# Side-chain edits in a minibinder for MinC

The target was the probable septum site-determining protein MinC from Thermosipho.

Target sequence: MFNLKIFKSGIVFYIDRYDKLETLFKEIDNKMHDIRQFFDDSEKIMIKIENFKEKIHDIPKIIEKFESYNLKVKGILTEHYDEKETPIKREEDKETTLIIIKNIRSGQKLNHTGHLIIVGNVHSGSEITANGSIVIFGQCSGIVRAGIKIKPSYILALSMNTPLVQIGEVKHQVNNNYKNPVFIYEKGGKLFFDEFKKEEEL

Starting binder sequence: EEEEEEEEEEILELMSEFLLNFMYQAYIYINSSDEEEQRRAFKRLKKLVFAFMDYLENGDASEIREALSEELKQ

Predicted starting complex, target first:
Amino acid sequence: MFNLKIFKSGIVFYIDRYDKLETLFKEIDNKMHDIRQFFDDSEKIMIKIENFKEKIHDIPKIIEKFESYNLKVKGILTEHYDEKETPIKREEDKETTLIIIKNIRSGQKLNHTGHLIIVGNVHSGSEITANGSIVIFGQCSGIVRAGIKIKPSYILALSMNTPLVQIGEVKHQVNNNYKNPVFIYEKGGKLFFDEFKKEEEL
Amino acid sequence: EEEEEEEEEEILELMSEFLLNFMYQAYIYINSSDEEEQRRAFKRLKKLVFAFMDYLENGDASEIREALSEELKQ
């Protein structure tokens, strides 16, 4: 399974465990079909491979695969070599997380088969759809449709002024302007909006 | 003076740890049937979100490091 992680300075494609290179390439092709339009030509990316020790021979081919989409691999991040046992167990999840460090422009539509994290603003007139959760570390003015196939799912934005949100089959017209971060989830066929407010002096 | 911490591997590892913890706390918050666990997850989730906002504003990861180094105590 492969994921995309994006930081302030660039795009990181996070490649999790996979059995065959051909399967990974099919996943890359499918994901690039959905997301390539959001990258500039020759955009610089980083690749992080979870189990690179076992897959070190695949790395040149993986680089070539991403560069065939007119992206430039800036470097490879190796997994932290700390062998200390971690208390956090990683669930095997076949749906990947896509991370985009970029504003989503008006008129753009983004579809993703897993979880989607955007570090940037989502402009009015855009539409973001994901089978899983959608996290927007920025201002959200576009339509957001999460949880199409993965349950439970949620939506987070650092501020939100959008006409519509959806989680699963539950749609909600949003007439409020959330100036604080808002966390949205579905329960019992209804959406709940939890606004994150700092402690206030009252 | 502007900080250039974004090119360091340590920053990338920190952001990876942040995102994993964020997604874990969000999952617990919406999926747990234990009210106390939900409250702790909500507090941790909120702290992580504000720490990331601080990073976005200042370019300084100190609030993220603090939030991750704590076990998000109650």

All structures and binding outcomes described here were predicted by computation, and none was measured in an assay.

## 1. F18->I and F50->M

The first variant combined F18->I and F50->M. In the binder's first helix, F18 had rested on target F137, while F50 in the second helix had lain against target P181, F196, K197 and K198.

The pair came out far behind the starting design in the prediction and was dropped. The binder could not be placed reliably on the target. One or both aromatic rings probably supplied packing that the replacements could not match.

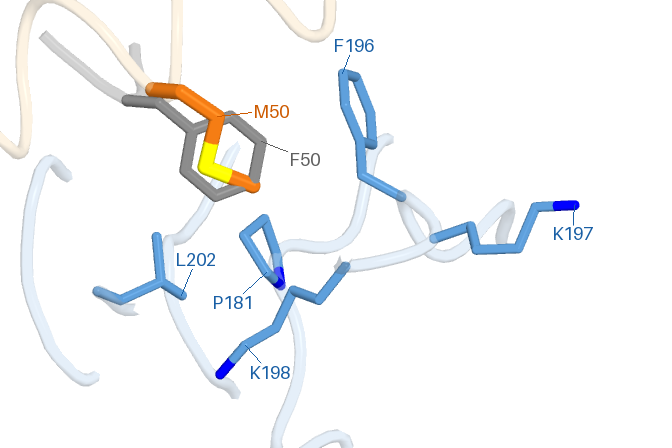
Binder edit F50->M, with the old side chain gray, the new one orange, and target P181, F196, K197, K198 and L202 blue. Only one of the repeated predictions is pictured each time, with dashes for its possible hydrogen bonds; the text goes by what most predictions agree on, which may be fewer bonds.

## 2. F50->W

F50->W enlarged the binder ring that met target P181, F196, K197 and K198.

The prediction put this variant about level with the start, which remained the best design so far. In a shifted pose, W50 touched target P181 and K198 and hydrogen-bonded to the backbone of F196, while binder L19 reached target F137. These gains may have offset the packing lost at target F196 and K197.

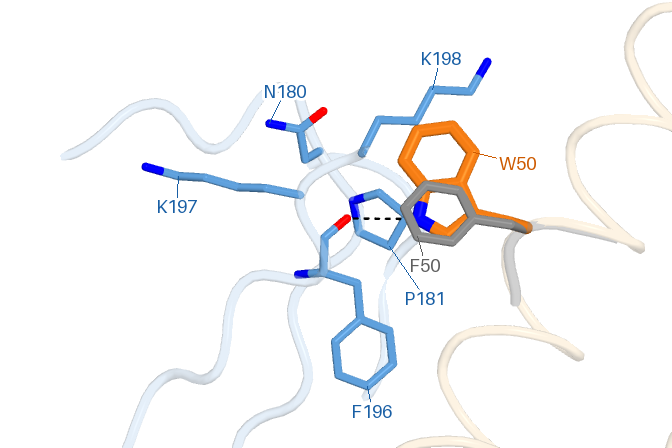
F50->W near target P181, F196, K197 and K198, with the old binder overlaid on the new pose.

## 3. K46->V

K46->V replaced a second-helix lysine that leaned on target F196 and hydrogen-bonded to the backbone of target K197.

Predicted binding was essentially unchanged, and the edit was not kept. The binder moved, with V46 still against target F196 but without the hydrogen bond, suggesting that this bond was dispensable.

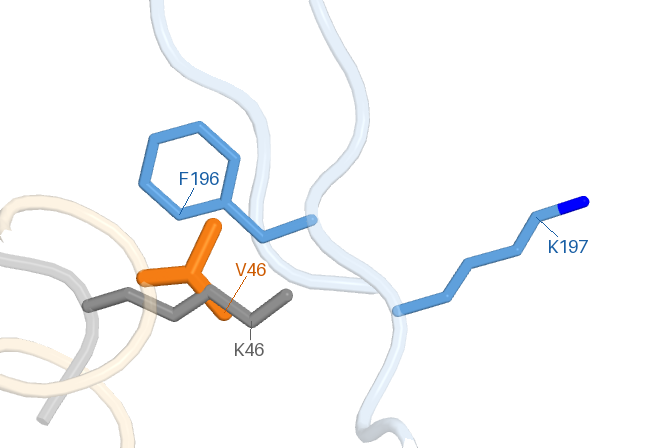
K46->V beside target F196 and K197.

## 4. L12->H and L19->F

Two first-helix leucines changed together through L12->H and L19->F. L12 had touched target F7, and L19 had touched I117 on a target strand.

This variant came out ahead in the prediction and became the best design so far, so both edits were carried forward. H12 had no consistent partner, whereas F19 stayed on target I117. The larger ring may have covered the hydrophobic strand surface more fully, although neither edit was tested alone.

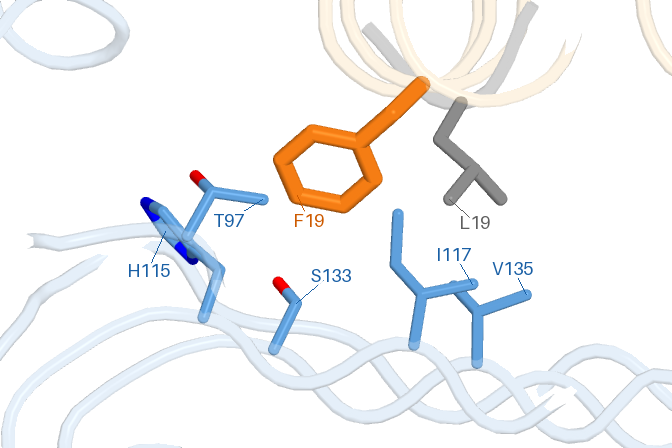
L19->F among target T97, H115, I117 and V135, with the old binder overlaid on the new pose.

## 5. N21->E

N21->E put a negative charge at a first-helix position that had no lasting contact with the target.

The variant finished about even with the best design so far in the prediction and was set aside. E21 also found no partner, which probably explained the tolerance, although the pose moved and binder M23 reached target I117.

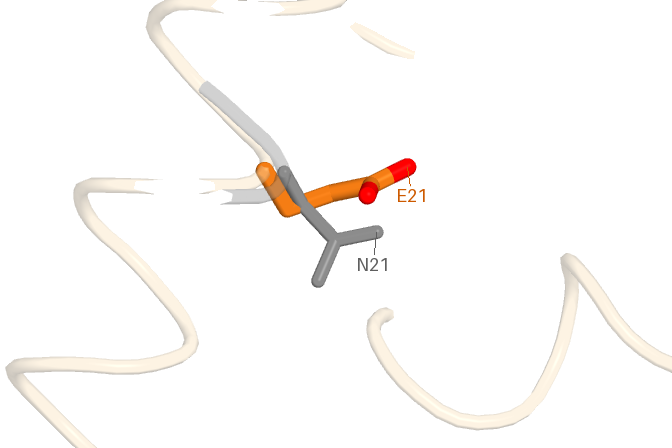
N21->E, with the old binder overlaid on the new pose and no target residue near enough to draw.

## 6. F18->N and F52->Y

F18->N and F52->Y altered two binder rings, one on each interface helix, that both pressed against target F137.

In the prediction, the variant fell far behind the best design so far, and it was discarded. No dependable bound arrangement emerged. Removing one ring and adding a hydroxyl to the other plausibly made this hydrophobic cluster too polar. Both variants lacking binder F18 had now fared badly, but each carried a second edit that could have been responsible.

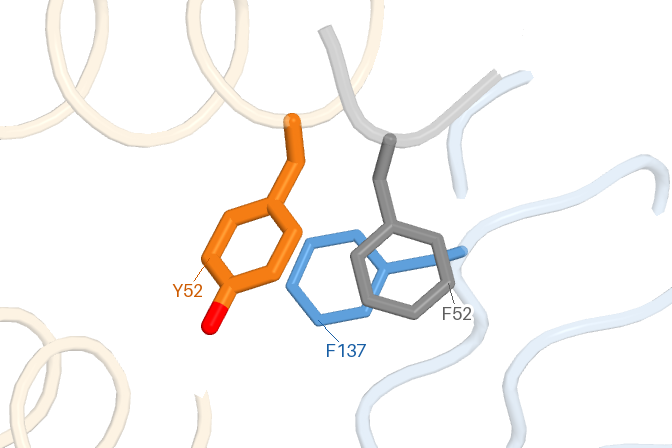
F52->Y next to target F137.

## 7. Y24->R and Y29->I

Y24->R and Y29->I replaced two tyrosines in the first helix. Y24 had made no regular contact, while Y29 had lain on target F183 and Y185 and hydrogen-bonded to target D194.

The pair came out behind in the prediction, and neither edit was retained. R24 remained unengaged, and I29 reached only target F183. As the pose adjusted, binder F18 gained target L156 and binder Y27 lost target P152. The likelier cause lay at position 29, since isoleucine has neither tyrosine's reach nor its hydroxyl, but the edits were not separated.

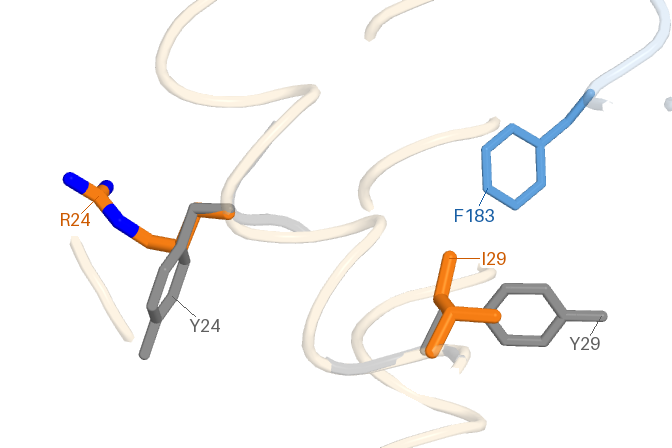
Y29->I and Y24->R with target F183, the old binder overlaid on the new pose.

## 8. N21->I and A26->I

N21->I and A26->I added two isoleucines to the first helix. N21 had lacked a stable partner, whereas A26 had sat against target Y154 and F183.

The prediction placed this variant far behind the best design so far, and it went no further. Its position on the target was uncertain. A branched side chain may have been too bulky for the space that alanine's methyl group occupied, though this pair alone could not establish that.

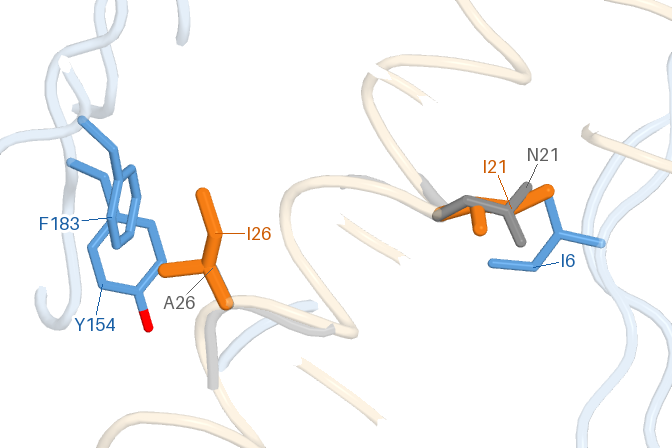
A26->I and N21->I with target I6, Y154 and F183, the variant overlaid on the earlier design's pose.

## 9. D54->N

D54->N removed the charge from a second-helix residue that did not consistently touch the target.

The predicted result was roughly a tie, so D54 stayed. The pose shifted, but N54 was likewise unengaged, suggesting that this charge mattered little.

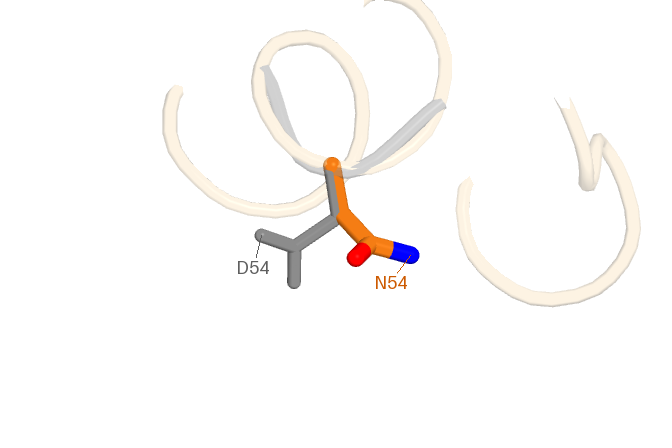
D54->N, with the old binder overlaid on the new pose and no target residue close enough to show.

## 10. E9->R

E9->R reversed a charge early in the first helix, where the glutamate had no persistent target contact.

This variant came out neither ahead nor behind in the prediction and was not adopted. R9 found no regular partner. A change in pose separated binder Y27 from target P152 and binder M53 from target P181, apparently at little cost.

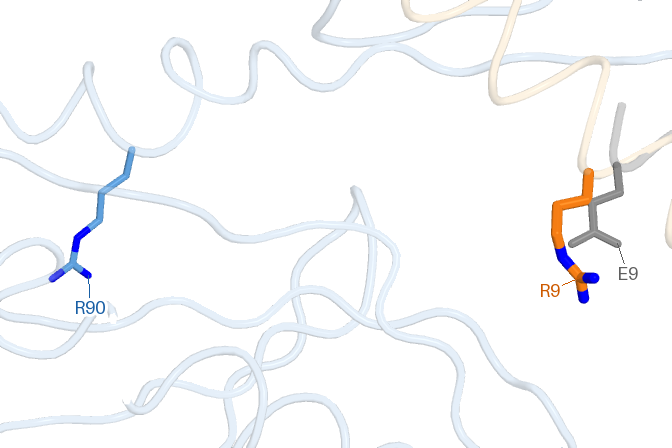
E9->R with target R90.

## 11. E9->L

E9->L exchanged the same unengaged binder glutamate for a hydrophobic residue.

Again the prediction was about level, and E9 remained. Leucine made no lasting contact either. With acidic, basic and nonpolar residues faring alike, this position probably contributed little to the interface.

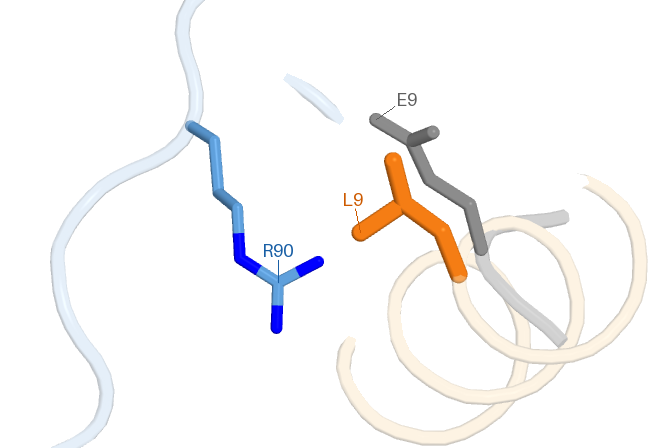
E9->L with target R90.

## 12. E17->D

E17->D shortened an acidic first-helix side chain that had no steady partner on the target.

The variant roughly matched the best design so far in the prediction and did not replace it. The pose moved, but D17 formed no consistent contact, so side-chain length seemed unimportant here.

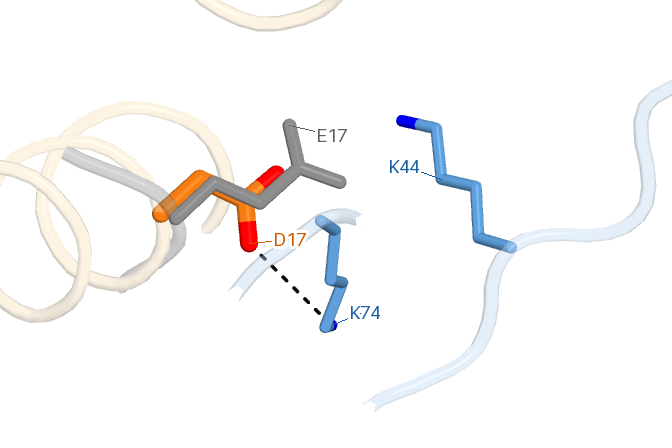
E17->D with target K44 and K74, the old binder overlaid on the new pose.

## 13. I30->W and M53->V

I30->W enlarged a first-helix residue nestled against target Y154, F183 and Y185. Alongside it, M53->V shortened a second-helix residue that reached target L158 and P181.

Together they landed far behind in the prediction and were dropped. No trustworthy complex was obtained. Tryptophan may have crowded the target's rings, valine may have left a gap, or both.

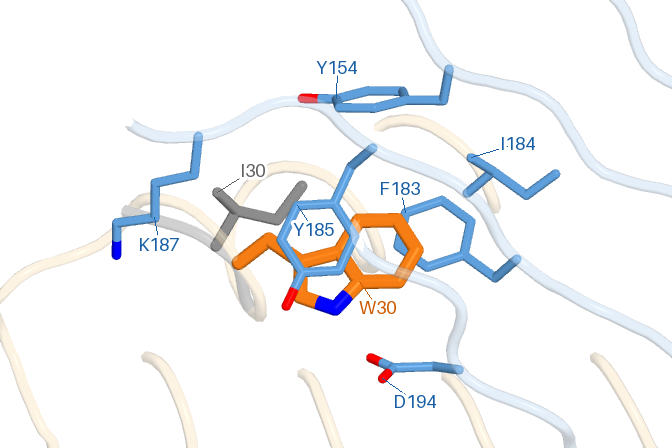
I30->W among target Y154, F183, Y185, K187 and D194, the variant overlaid on the earlier design's pose.

## 14. A26->I

A26->I was next made alone, at the binder alanine that faced target Y154 and F183.

The variant came out far behind in the prediction, and alanine was retained. The binder again had no reliable placement, so this edit was sufficient for a setback like that of variant 8. The helix probably approached the two target rings too closely to admit isoleucine.

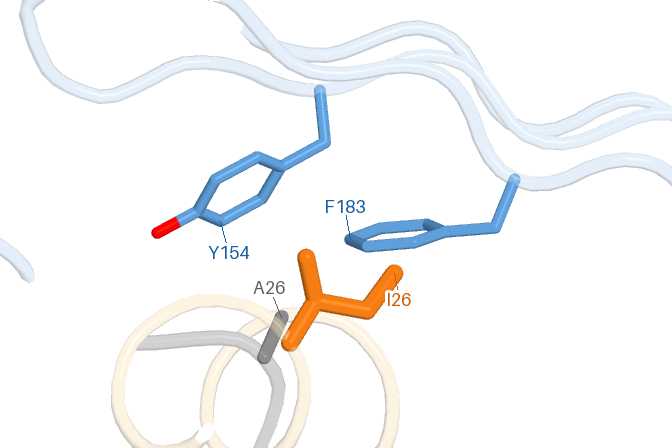
A26->I against target Y154 and F183, the variant overlaid on the earlier design's pose.

## 15. M23->D

M23->D put a short acidic side chain in the first helix. In the best design so far, M23 had touched target F38, H115 and Y154.

The prediction put this variant ahead, and the edit was kept. D23 lay against target Y154 and hydrogen-bonded to it. In the shifted pose, binder F19 gained target T97 and binder M53 gained target F137, while binder F22 lost target V135. A carboxylate is a good acceptor for a tyrosine hydroxyl, so the gain may have come from that bond, the altered packing, or both.

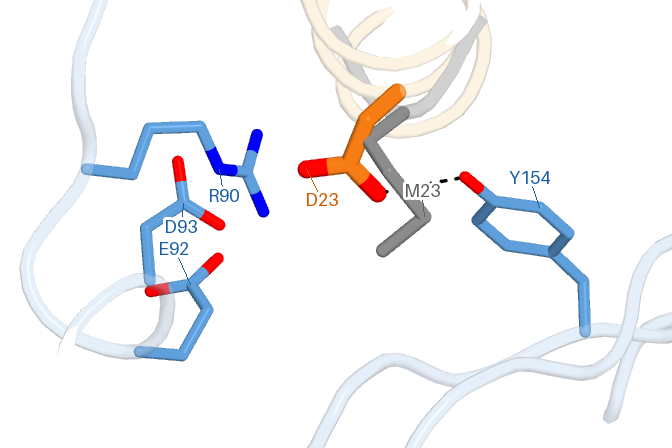
M23->D with target R90, E92, D93 and Y154, the old binder overlaid on the new pose.

## The overall best design

The best design carried L12->H, L19->F and M23->D, and came out far ahead of the start in the prediction, with a confidently modelled interface.

Final binder sequence: EEEEEEEEEEIHELMSEFFLNFDYQAYIYINSSDEEEQRRAFKRLKKLVFAFMDYLENGDASEIREALSEELKQ

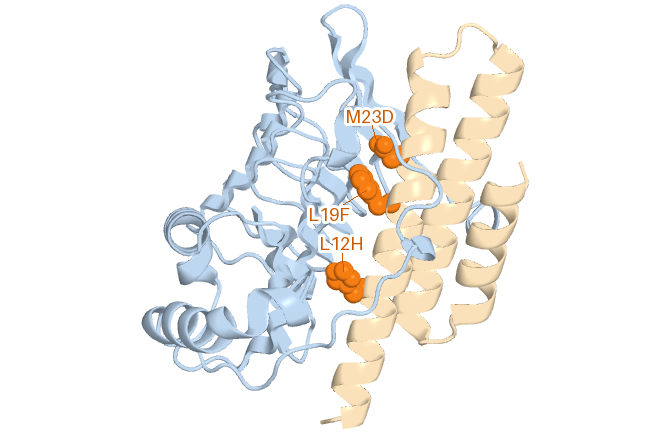
The whole final complex, with the target pale blue, the binder pale orange, and side chains that differ from the start as orange spheres.

## What the predictions favored

The predictions favored two helices laying hydrophobic side chains across the target's strands and nearby loops. Binder M15, F18, F52, M53 and L56 gathered around target F137, while binder F42, L45, K46, V49 and F50 surrounded target F196. Binder F19, introduced together with H12, ended up covering target I117 and its neighbors.

Around target Y154, F183 and Y185, the favored binder combined the nonpolar F22 and I30 with a small alanine at 26, a hydrogen-bonding aspartate at 23, and a tyrosine at 29 that reached target D194. Valine at binder position 46 and tryptophan at 50 were tolerated, as were the single edits at 9, 17, 21 and 54.

The clearest thing to avoid was added bulk at binder position 26. On the less direct evidence of paired edits, the predictions also disfavored removing the rings at 18, 29 or 50, adding polarity around target F137, and combining a larger residue at 30 with a shorter one at 53.